Editing a nanobody against a Rahnella stress tolerance protein

A lone methionine sits among the strands of this binding site, offering a flexible, greasy side chain in the company of an isoleucine, valines and histidines, with mostly polar loops nearby. The target is a NirD/YgiW/YdeI family stress tolerance protein from Rahnella, possibly a single domain of it, and the binder is a nanobody of 113 residues. All structures and outcomes here were computed, and none was confirmed by experiment.

Target sequence: MVKKSALLIMLFPMFALANHSHTREVTVAQAKTLRDDARVMLTGKIISYAGDDDRYWFQDSTGKIRIDVDDDDDDDERRLIGKTVHIIGDVDKDDGRVEIDVDHVVVGN

Starting nanobody: QVQLQESGGGLVQPGGSLRLSCAASGTTSLGVLVGWYRQAPGKERELVASIFNDGNTNYAESVEGRFTISRDNVKNTLYLQMNSLKPEDTAMYYCRDFQNNSWGQGTQVTVSS

Co-folded model of the target and the binder:
């Protein structure tokens, strides 16, 4: 009979969500201009393997960018080559290179 | 194809609450990733929240702690519970199915005293 349901509100995992900011839908060209760790969503095609661990070339009408798909699901990421996808992740700027560290991939068509 | 229809928008006072719904119909169910966008007059459309079919969620910083996205895969319906509404939440709200590349027509939310 204890009304602990109301106390659950105080313990929502809000601070777990507070560190992930707004996600901005951008093109490849726009993503390259954003600061490190910007949270983005892009729509485009995975066109080929990029020769490194779990890295692929991702392309839209504005250009191409390397993406790092470290998604631990069991799907074969190679089956994504040639597919139009939506990706959500963070801009990673390191050593003058710009990549997207992808958290979520959804095949659109 | 999936067709999306939003409802639940309206006029509400600051601090109030609304619950938006997005019903999916057509030949398939809601896709793996679905979400809510909003667009205020003269501003870019922005992602508000998204949810995967396994329940994993993402929120825009401006709505974290106030909005809750959820989905009912049996009813093929996406929800957005909006609490502690502020005037800056005033916008047209759109449902999107990322997998089926589908948008709803939008439902207006207006927060004004």
């Amino acid at each position: 009979m204890v009304k602990k349901s109301a106390l659950l509100i105080m313990l929502f995992p809000m601070f777990a969500l507070a560190n992930h900011s707004h996600t901005r839908e951008v093109t490849v060209a726009q993503a390259k201009t954003l600061r490190d760790d910007a949270r983005v969503m892009l729509t485009g095609k995975i066109i080929s393997y990029a020769g490194d661990d779990d890295r692929y070339w991702f392309q839209d009408s504005t250009g191409k960018i390397r993406i790092d798909v470290d998604d631990d699901d069991d799907d074969d990421e190679r089956r994504l080559i040639g597919k139009t996808v939506h990706i959500i992740g963070d801009v990673d700027k390191d050593d003058g290179r710009v990549e997207i560290d992808v958290d979520h991939v959804v095949v659109g068509n | 194809q999936v067709q999306l229809q939003e409802s639940g928008g309206g006029l509400v006072q600051p601090g109030g609450s609304l619950r938006l719904s997005c019903a999916a119909s057509g030949t398939t169910s809601l896709g793996v990733l679905v979400g809510w966008y909003r667009q205020a007059p003269g501003k870019e459309r922005e992602l508000v929240a998204s949810i995967f079919n396994d329940g994993n969620t993402n929120y825009a910083e401006s709505v974290e702690g106030r909005f809750t996205i959820s989905r009912d895969n049996v009813k093929n319906t996406l929800y957005l519970q909006m609490n502690s509404l502020k005037p800056e939440d005033t916008a047209m709200y759109y449902c999107r199915d990322f997998q089926n590349n589908s948008w709803g027509q939008g439902t207006q939310v207006t927060v004004s005293s």

Numbering runs sequentially along each chain, without an antibody scheme. At the start, the binder's L33 in CDR1 and Q99 in CDR3 rested against target V106, and F52 in CDR2 lay on target H104. Binder F98 in CDR3 covered target M41 and H86 and hydrogen bonded to H86 through its backbone, while framework Y37 hydrogen bonded to target E25. Each round edited the running best and was judged against it.

Round 1 changed V to A at position 32, S to Y at position 50 and Q to T at position 99. Predicted binding improved greatly, and this became the running best. In CDR2, S50 had made no lasting contact, whereas Y50 lay against target T23, M41 and I88 and hydrogen bonded to T23. Tyrosine suits such a mixed patch, with a ring for the nonpolar surface and a hydroxyl for the threonine. Position 32 in CDR1 stayed out of contact, and T99 only grazed target V106, V107 and G108. Binder N58 also gained hydrogen bonds to the backbone of target S21 and T23, as did binder N101 to that of N109. This round alone could not apportion the credit.

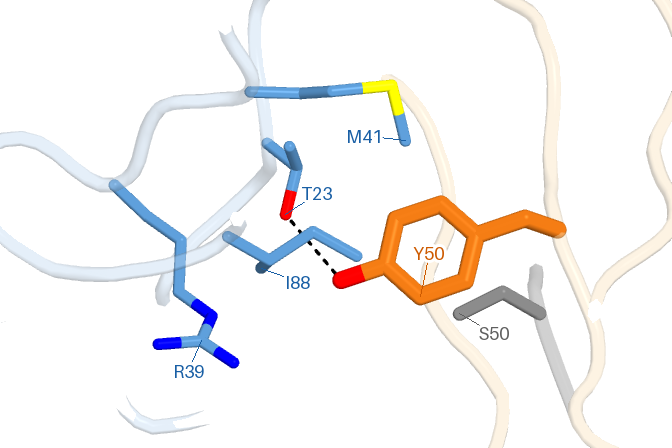
S to Y at position 50 near target T23, M41 and I88, with the old side chain gray, the new one orange and target residues blue. Throughout, dashed lines are the polar contacts of just the one model drawn; the text counts only contacts that most of the models share.

Round 2 changed G to S at position 31, Y to S at position 50 and N to R at position 100. Predicted binding was sharply reduced, and the variant could not be placed reliably on the target. Neither G31 nor N100 had held a steady contact, so losing the tyrosine was the likeliest cause.

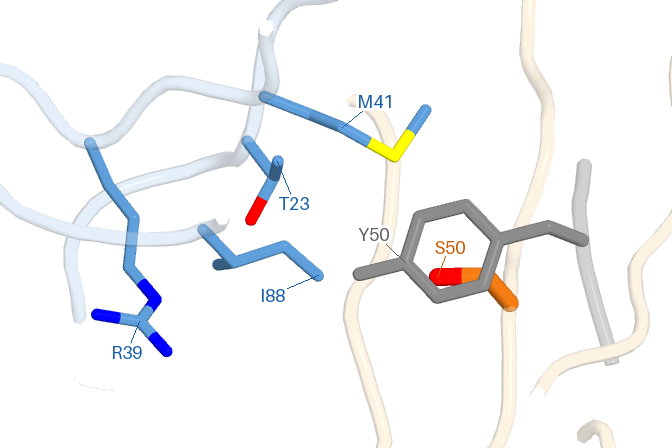
Y to S at position 50, with target T23, M41 and I88.

Round 3 changed F to L at position 98, which reduced predicted binding. Leucine kept the contacts with target M41 and H86 and the backbone hydrogen bond, and binder L47 newly reached target T23. The contacts do not explain the loss, though a flat aromatic ring may fit methionine and histidine better than a branched chain does.

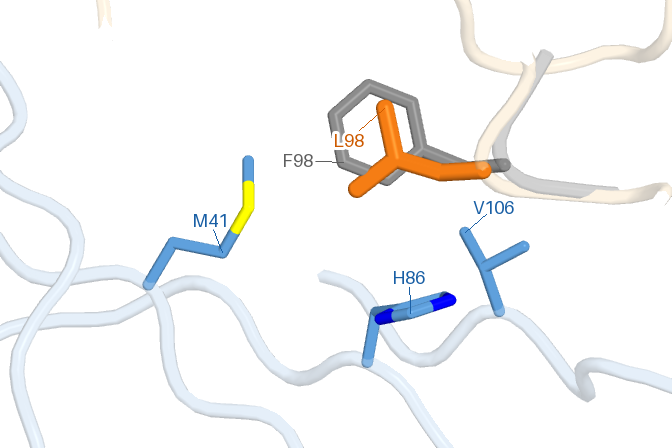
F to L at position 98, with target M41, H86 and V106.

Round 4 made a single edit, Y to S at position 50. Predicted binding was heavily reduced, and no dependable pose emerged. With A32 and T99 still present, this isolated the tyrosine's importance. Serine keeps a hydroxyl but is presumably too short to span target T23, M41 and I88.

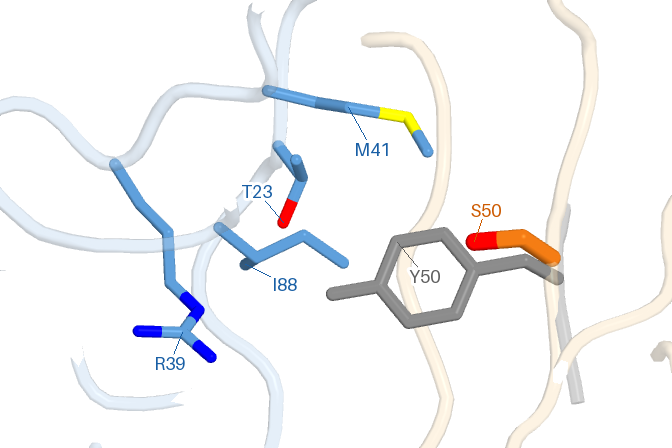
Y to S at position 50 beside target T23, R39, M41 and I88.

Round 5 changed F to P at position 98. The result was a large reduction in predicted binding, with the pose left uncertain. Proline has no aromatic ring to cover target M41 and H86, lacks a backbone NH and constrains the loop, any of which could have mattered.

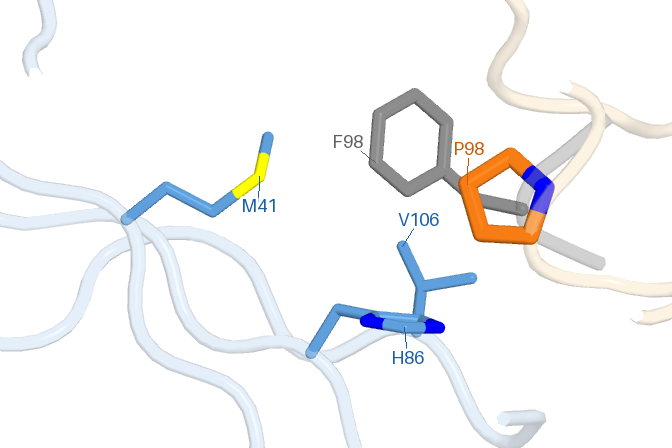
F to P at position 98, laid onto the earlier pose near target M41 and H86.

Round 6 changed F to L at position 52 and left predicted binding about unchanged, so the running best stood. Phenylalanine had touched target I88, H104 and V106. Leucine kept only H104, but binder L33 now reached I88, perhaps making up the difference.

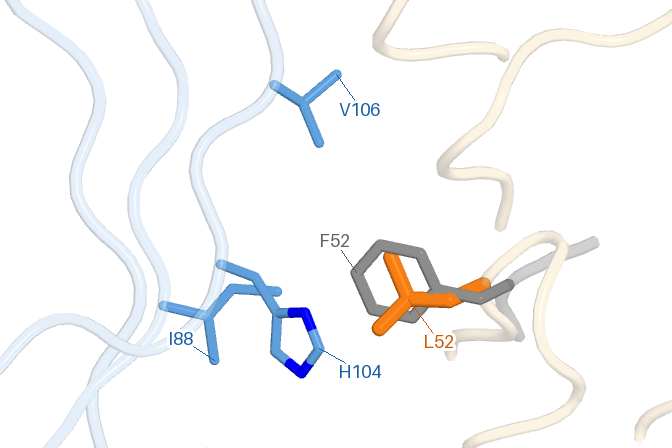
F to L at position 52, with target I88, H104 and V106.

Round 7 combined Y to S at position 50, F to L at position 52 and T to E at position 99. Predicted binding was much reduced. S50 merely brushed target M41, L52 kept H104, and E99 leaned on V106. Binder N58 left the backbone of target S21 and T23 for R39, and framework E64 lost its hydrogen bond to target H22. Removing the tyrosine seems to have loosened the hold on that whole loop.

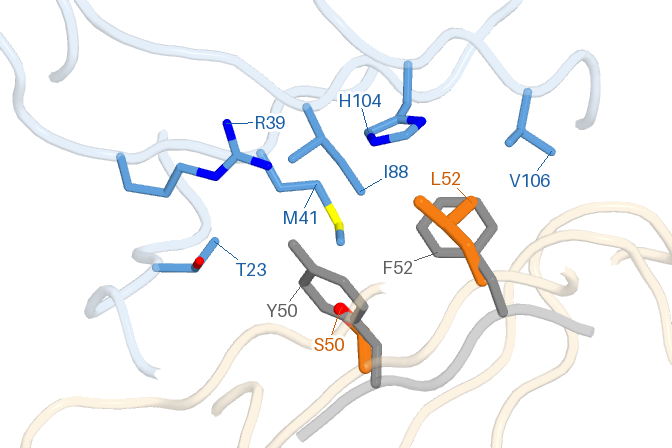
Y to S at position 50 and F to L at position 52, with target T23, M41, I88 and H104.

Round 8 changed N to G at position 58, in CDR2. Predicted binding was essentially unchanged, and the edit was not kept. The asparagine's hydrogen bonds to target S21 and T23 disappeared, as did the bond from binder E64 to target H22. However, binder Y59 formed a backbone-to-backbone hydrogen bond with T23, and binder L47 met target E25. These may have compensated, so a well-bonded side chain need not be indispensable.

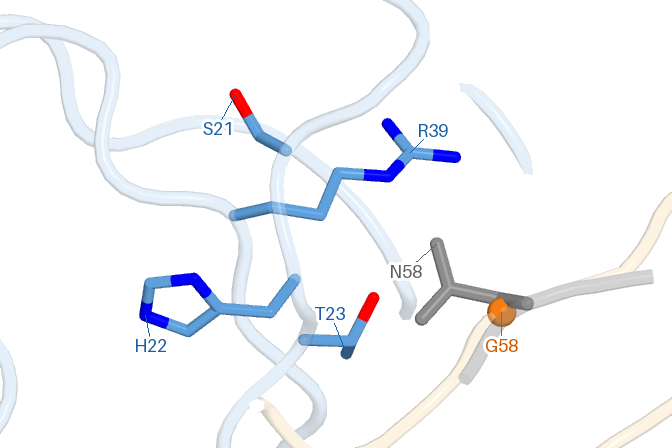
N to G at position 58, with target S21, H22 and T23.

Round 9 changed F to R at position 52, Y to L at position 59 and R to K at position 96. Predicted binding was strongly reduced, without a trustworthy pose. Arginine put a charge where F52 had met a largely nonpolar patch. Binder Y59 had bonded through its backbone to target H22, and R96 in CDR3 had formed a salt bridge with target E25, which lysine might reach less well. No one edit could be blamed.

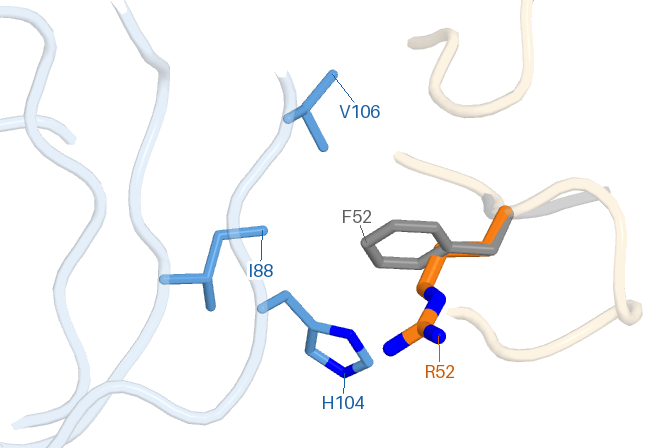
F to R at position 52, laid onto the earlier pose near target I88, H104 and V106.

Round 10 changed N to S at position 101, in CDR3. Predicted binding improved, and the variant became the running best. Both residues lay against target N109 and hydrogen bonded to its backbone, so the contacts leave the gain unexplained. The shorter serine may simply make that bond more comfortably.

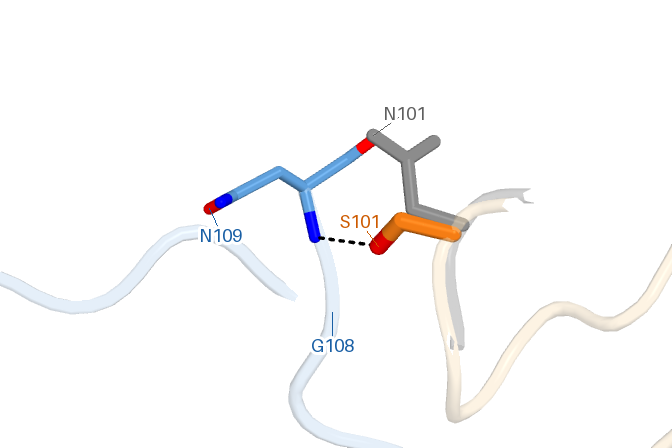
N to S at position 101, with target G108 and N109.

Round 11 changed Y to S at position 50, T to Q at position 99 and N to R at position 100. Predicted binding was reduced by a wide margin. S50 only skimmed target I88, Q99 was as peripheral as T99, and R100 found no steady partner. Binder N58 again swapped the target's loop backbone for R39, and the salt bridge from binder R96 to target E25 broke. The missing tyrosine was probably enough to account for the loss.

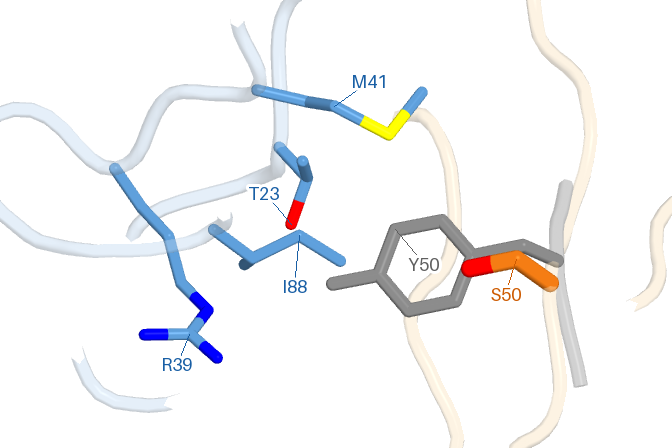
Y to S at position 50, shown with target T23, R39, M41 and I88.

Round 12 changed Y to E at position 50, greatly reducing predicted binding. No reliable pose remained. Glutamate can accept hydrogen bonds, and target R39 is nearby, but a carboxylate is probably a poor substitute for a ring against target M41 and I88.

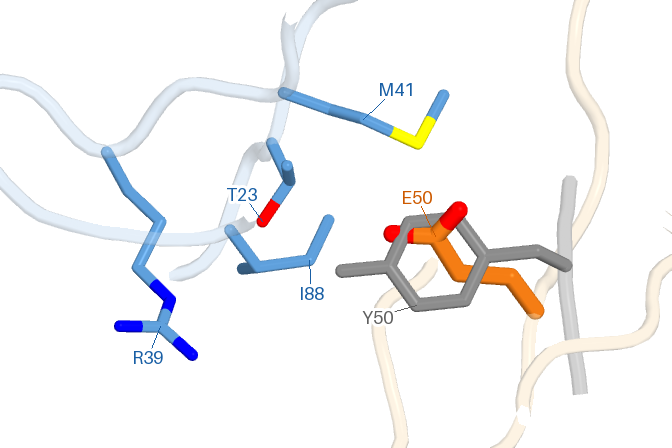
Y to E at position 50, with target T23, R39, M41 and I88.

Round 13 changed F to W at position 52. With predicted binding roughly unchanged, phenylalanine stayed. In the running best it touched target I88 and H104, whereas tryptophan touched H104 and V106. Together with round 6, this suggested that the position accepts hydrophobic side chains of quite different sizes.

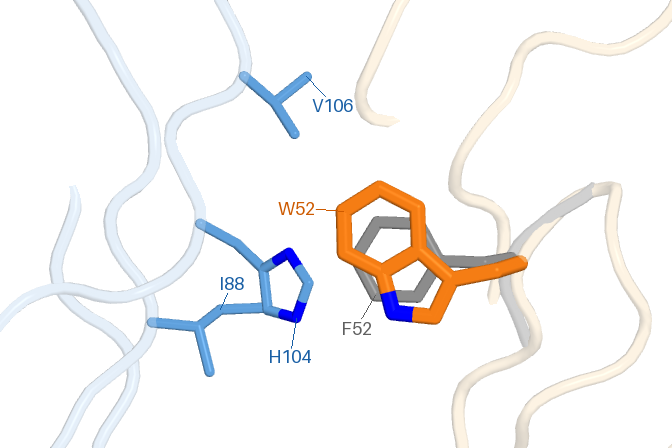
F to W at position 52, with target I88, H104 and V106.

Round 14 changed F to I at position 52, Y to D at position 59 and F to S at position 98. Predicted binding was reduced. I52 kept target I88 and H104, and D59 hydrogen bonded to target H22 and, backbone to backbone, to T23, although binder N58 lost its bond to the T23 backbone. S98 held target H86 but gave up M41, and binder L33 now contacted both. Losing the ring at 98 was a plausible cause, though it was not isolated here.

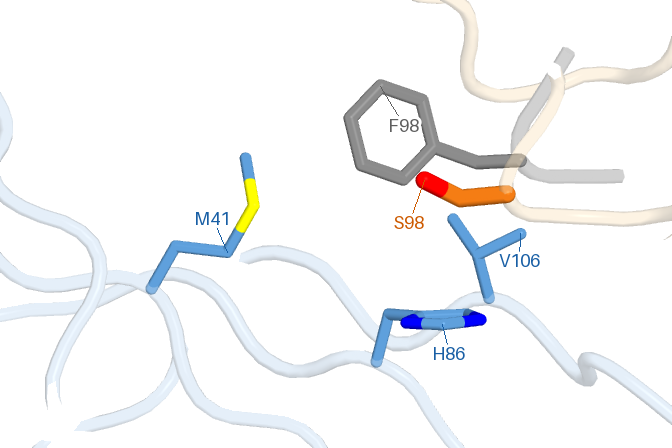
F to S at position 98, with target M41, H86 and V106.

Round 15 changed Y to G at position 50, F to N at position 52 and S to L at position 101. A steep reduction in predicted binding followed, and the pose was unresolved. The edits stripped away the rings that had covered target M41, I88 and H104, along with the hydroxyl beside target N109. Losing the tyrosine may alone have sufficed.

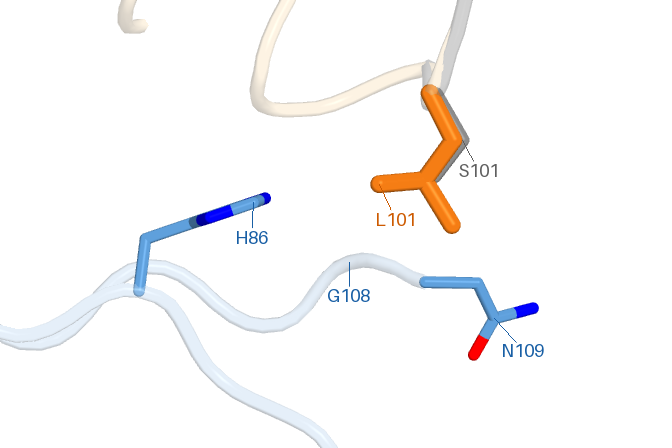
S to L at position 101, laid onto the earlier pose near target G108 and N109.

Round 16 changed L to W at position 33, Y to I at position 59 and S to Q at position 101. Predicted binding was severely reduced, with no credible placement. Binder Y59 had only grazed the target, so crowding by tryptophan at target V106 or by glutamine at target N109 seemed more likely, though neither was tested alone.

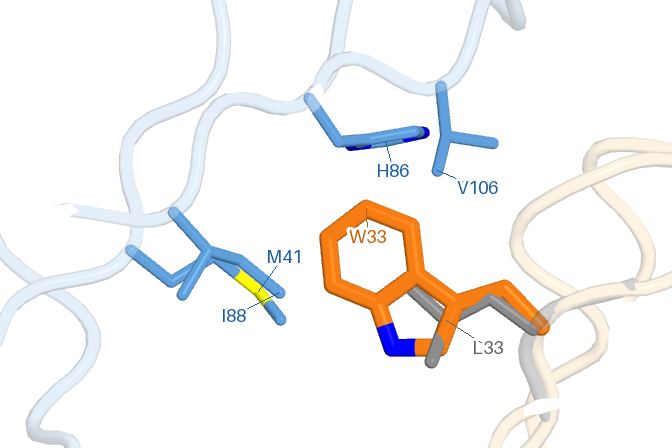
L to W at position 33, laid onto the earlier pose near target M41, H86, I88 and V106.

Round 17 changed L to I at position 33, N to H at position 56 and N to T at position 58. Predicted binding was markedly reduced, and the pose became unreliable. Binder L33 had rested on target V106, N56 in CDR2 had brushed H104, and N58 had bonded to S21 and T23. Since glycine was tolerated at 58, lost hydrogen bonds seemed insufficient as an explanation, and the new side chains may have fitted poorly.

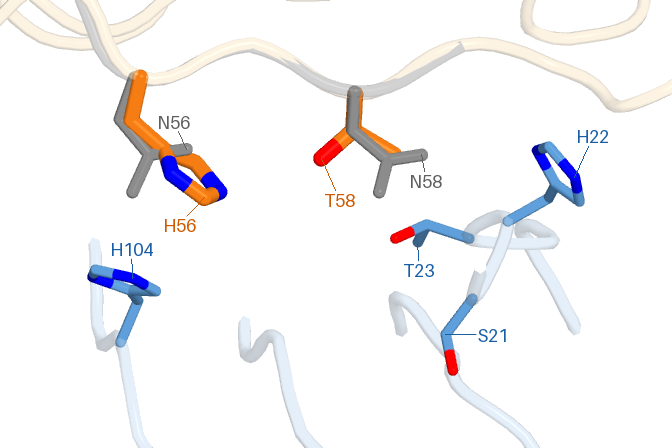
N to T at position 58 and N to H at position 56, laid onto the earlier pose near target S21, T23 and H104.

Round 18 changed N to Y at position 58, Y to H at position 59 and S to Y at position 101. Predicted binding was again greatly reduced, with no settled pose. Large rings replaced small polar groups that had approached the backbone of target S21, T23 and N109. Crowding was possible at either end of the interface.

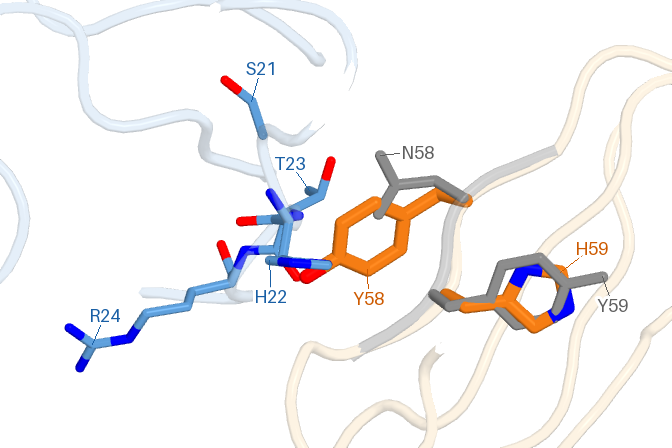
N to Y at position 58 and Y to H at position 59, laid onto the earlier pose near target S21, H22 and T23.

Round 19 changed F to L at position 52, N to H at position 58 and Y to S at position 59. Predicted binding was substantially reduced. L52 kept target H104, and S59 bonded backbone to backbone with target T23. H58 lay against target T23 and R39 without the asparagine's hydrogen bonds, and binder Y50 lost its own bond to T23. Leucine at 52 had been tolerated earlier, so suspicion fell on the other two edits, perhaps because the histidine disturbed the tyrosine.

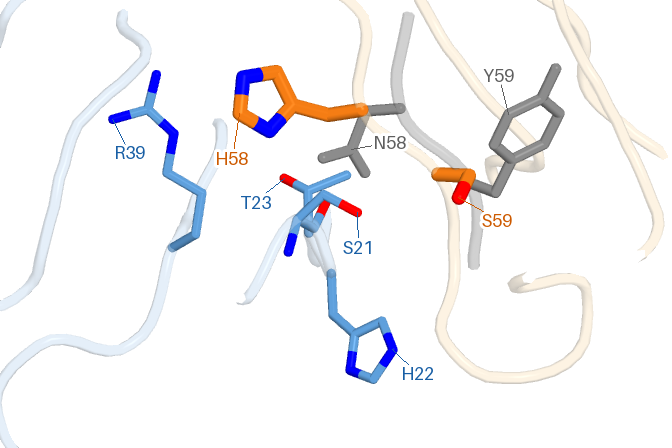
N to H at position 58 and Y to S at position 59, with target S21, H22, T23 and R39.

The best design overall came from round 10, carrying A32, Y50, T99 and S101. Its predicted binding was greatly improved over the start, and its interface was modelled with confidence.

Final nanobody: QVQLQESGGGLVQPGGSLRLSCAASGTTSLGALVGWYRQAPGKERELVAYIFNDGNTNYAESVEGRFTISRDNVKNTLYLQMNSLKPEDTAMYYCRDFTNSSWGQGTQVTVSS

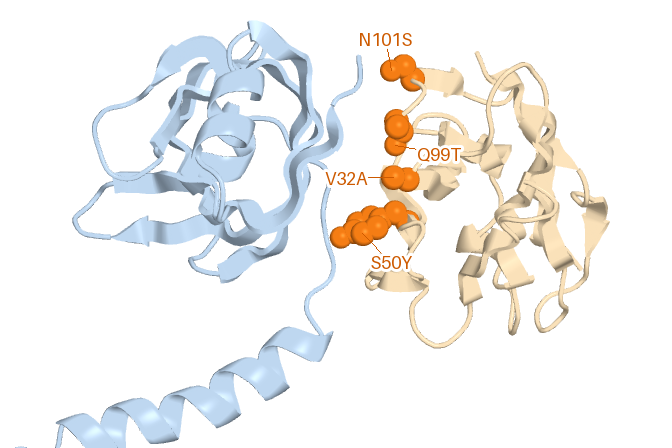
The whole final complex, with the target pale blue, the binder pale orange and side chains that differ from the start as orange spheres.

For this target, the predictions favor aromatic cover on both sides of its M41: binder Y50 spanning target T23, M41 and I88, and binder F98 over M41 and H86. Binder position 52 can take phenylalanine, leucine or tryptophan against target H104, with binder L33 nearby on target V106. Around this core, they favor serine at 101 for the backbone of target N109, and asparagine or glycine at 58 beside target T23. Binder Y37 and R96 met target E25, and binder E61 and E64 met target H22, though none was tested alone. The predictions argue against small or acidic residues at 50 and against giving up the ring at 98. Bulky side chains at 33, 58 and 101, and polar ones at 52, also look unpromising, but that evidence came only from combined edits.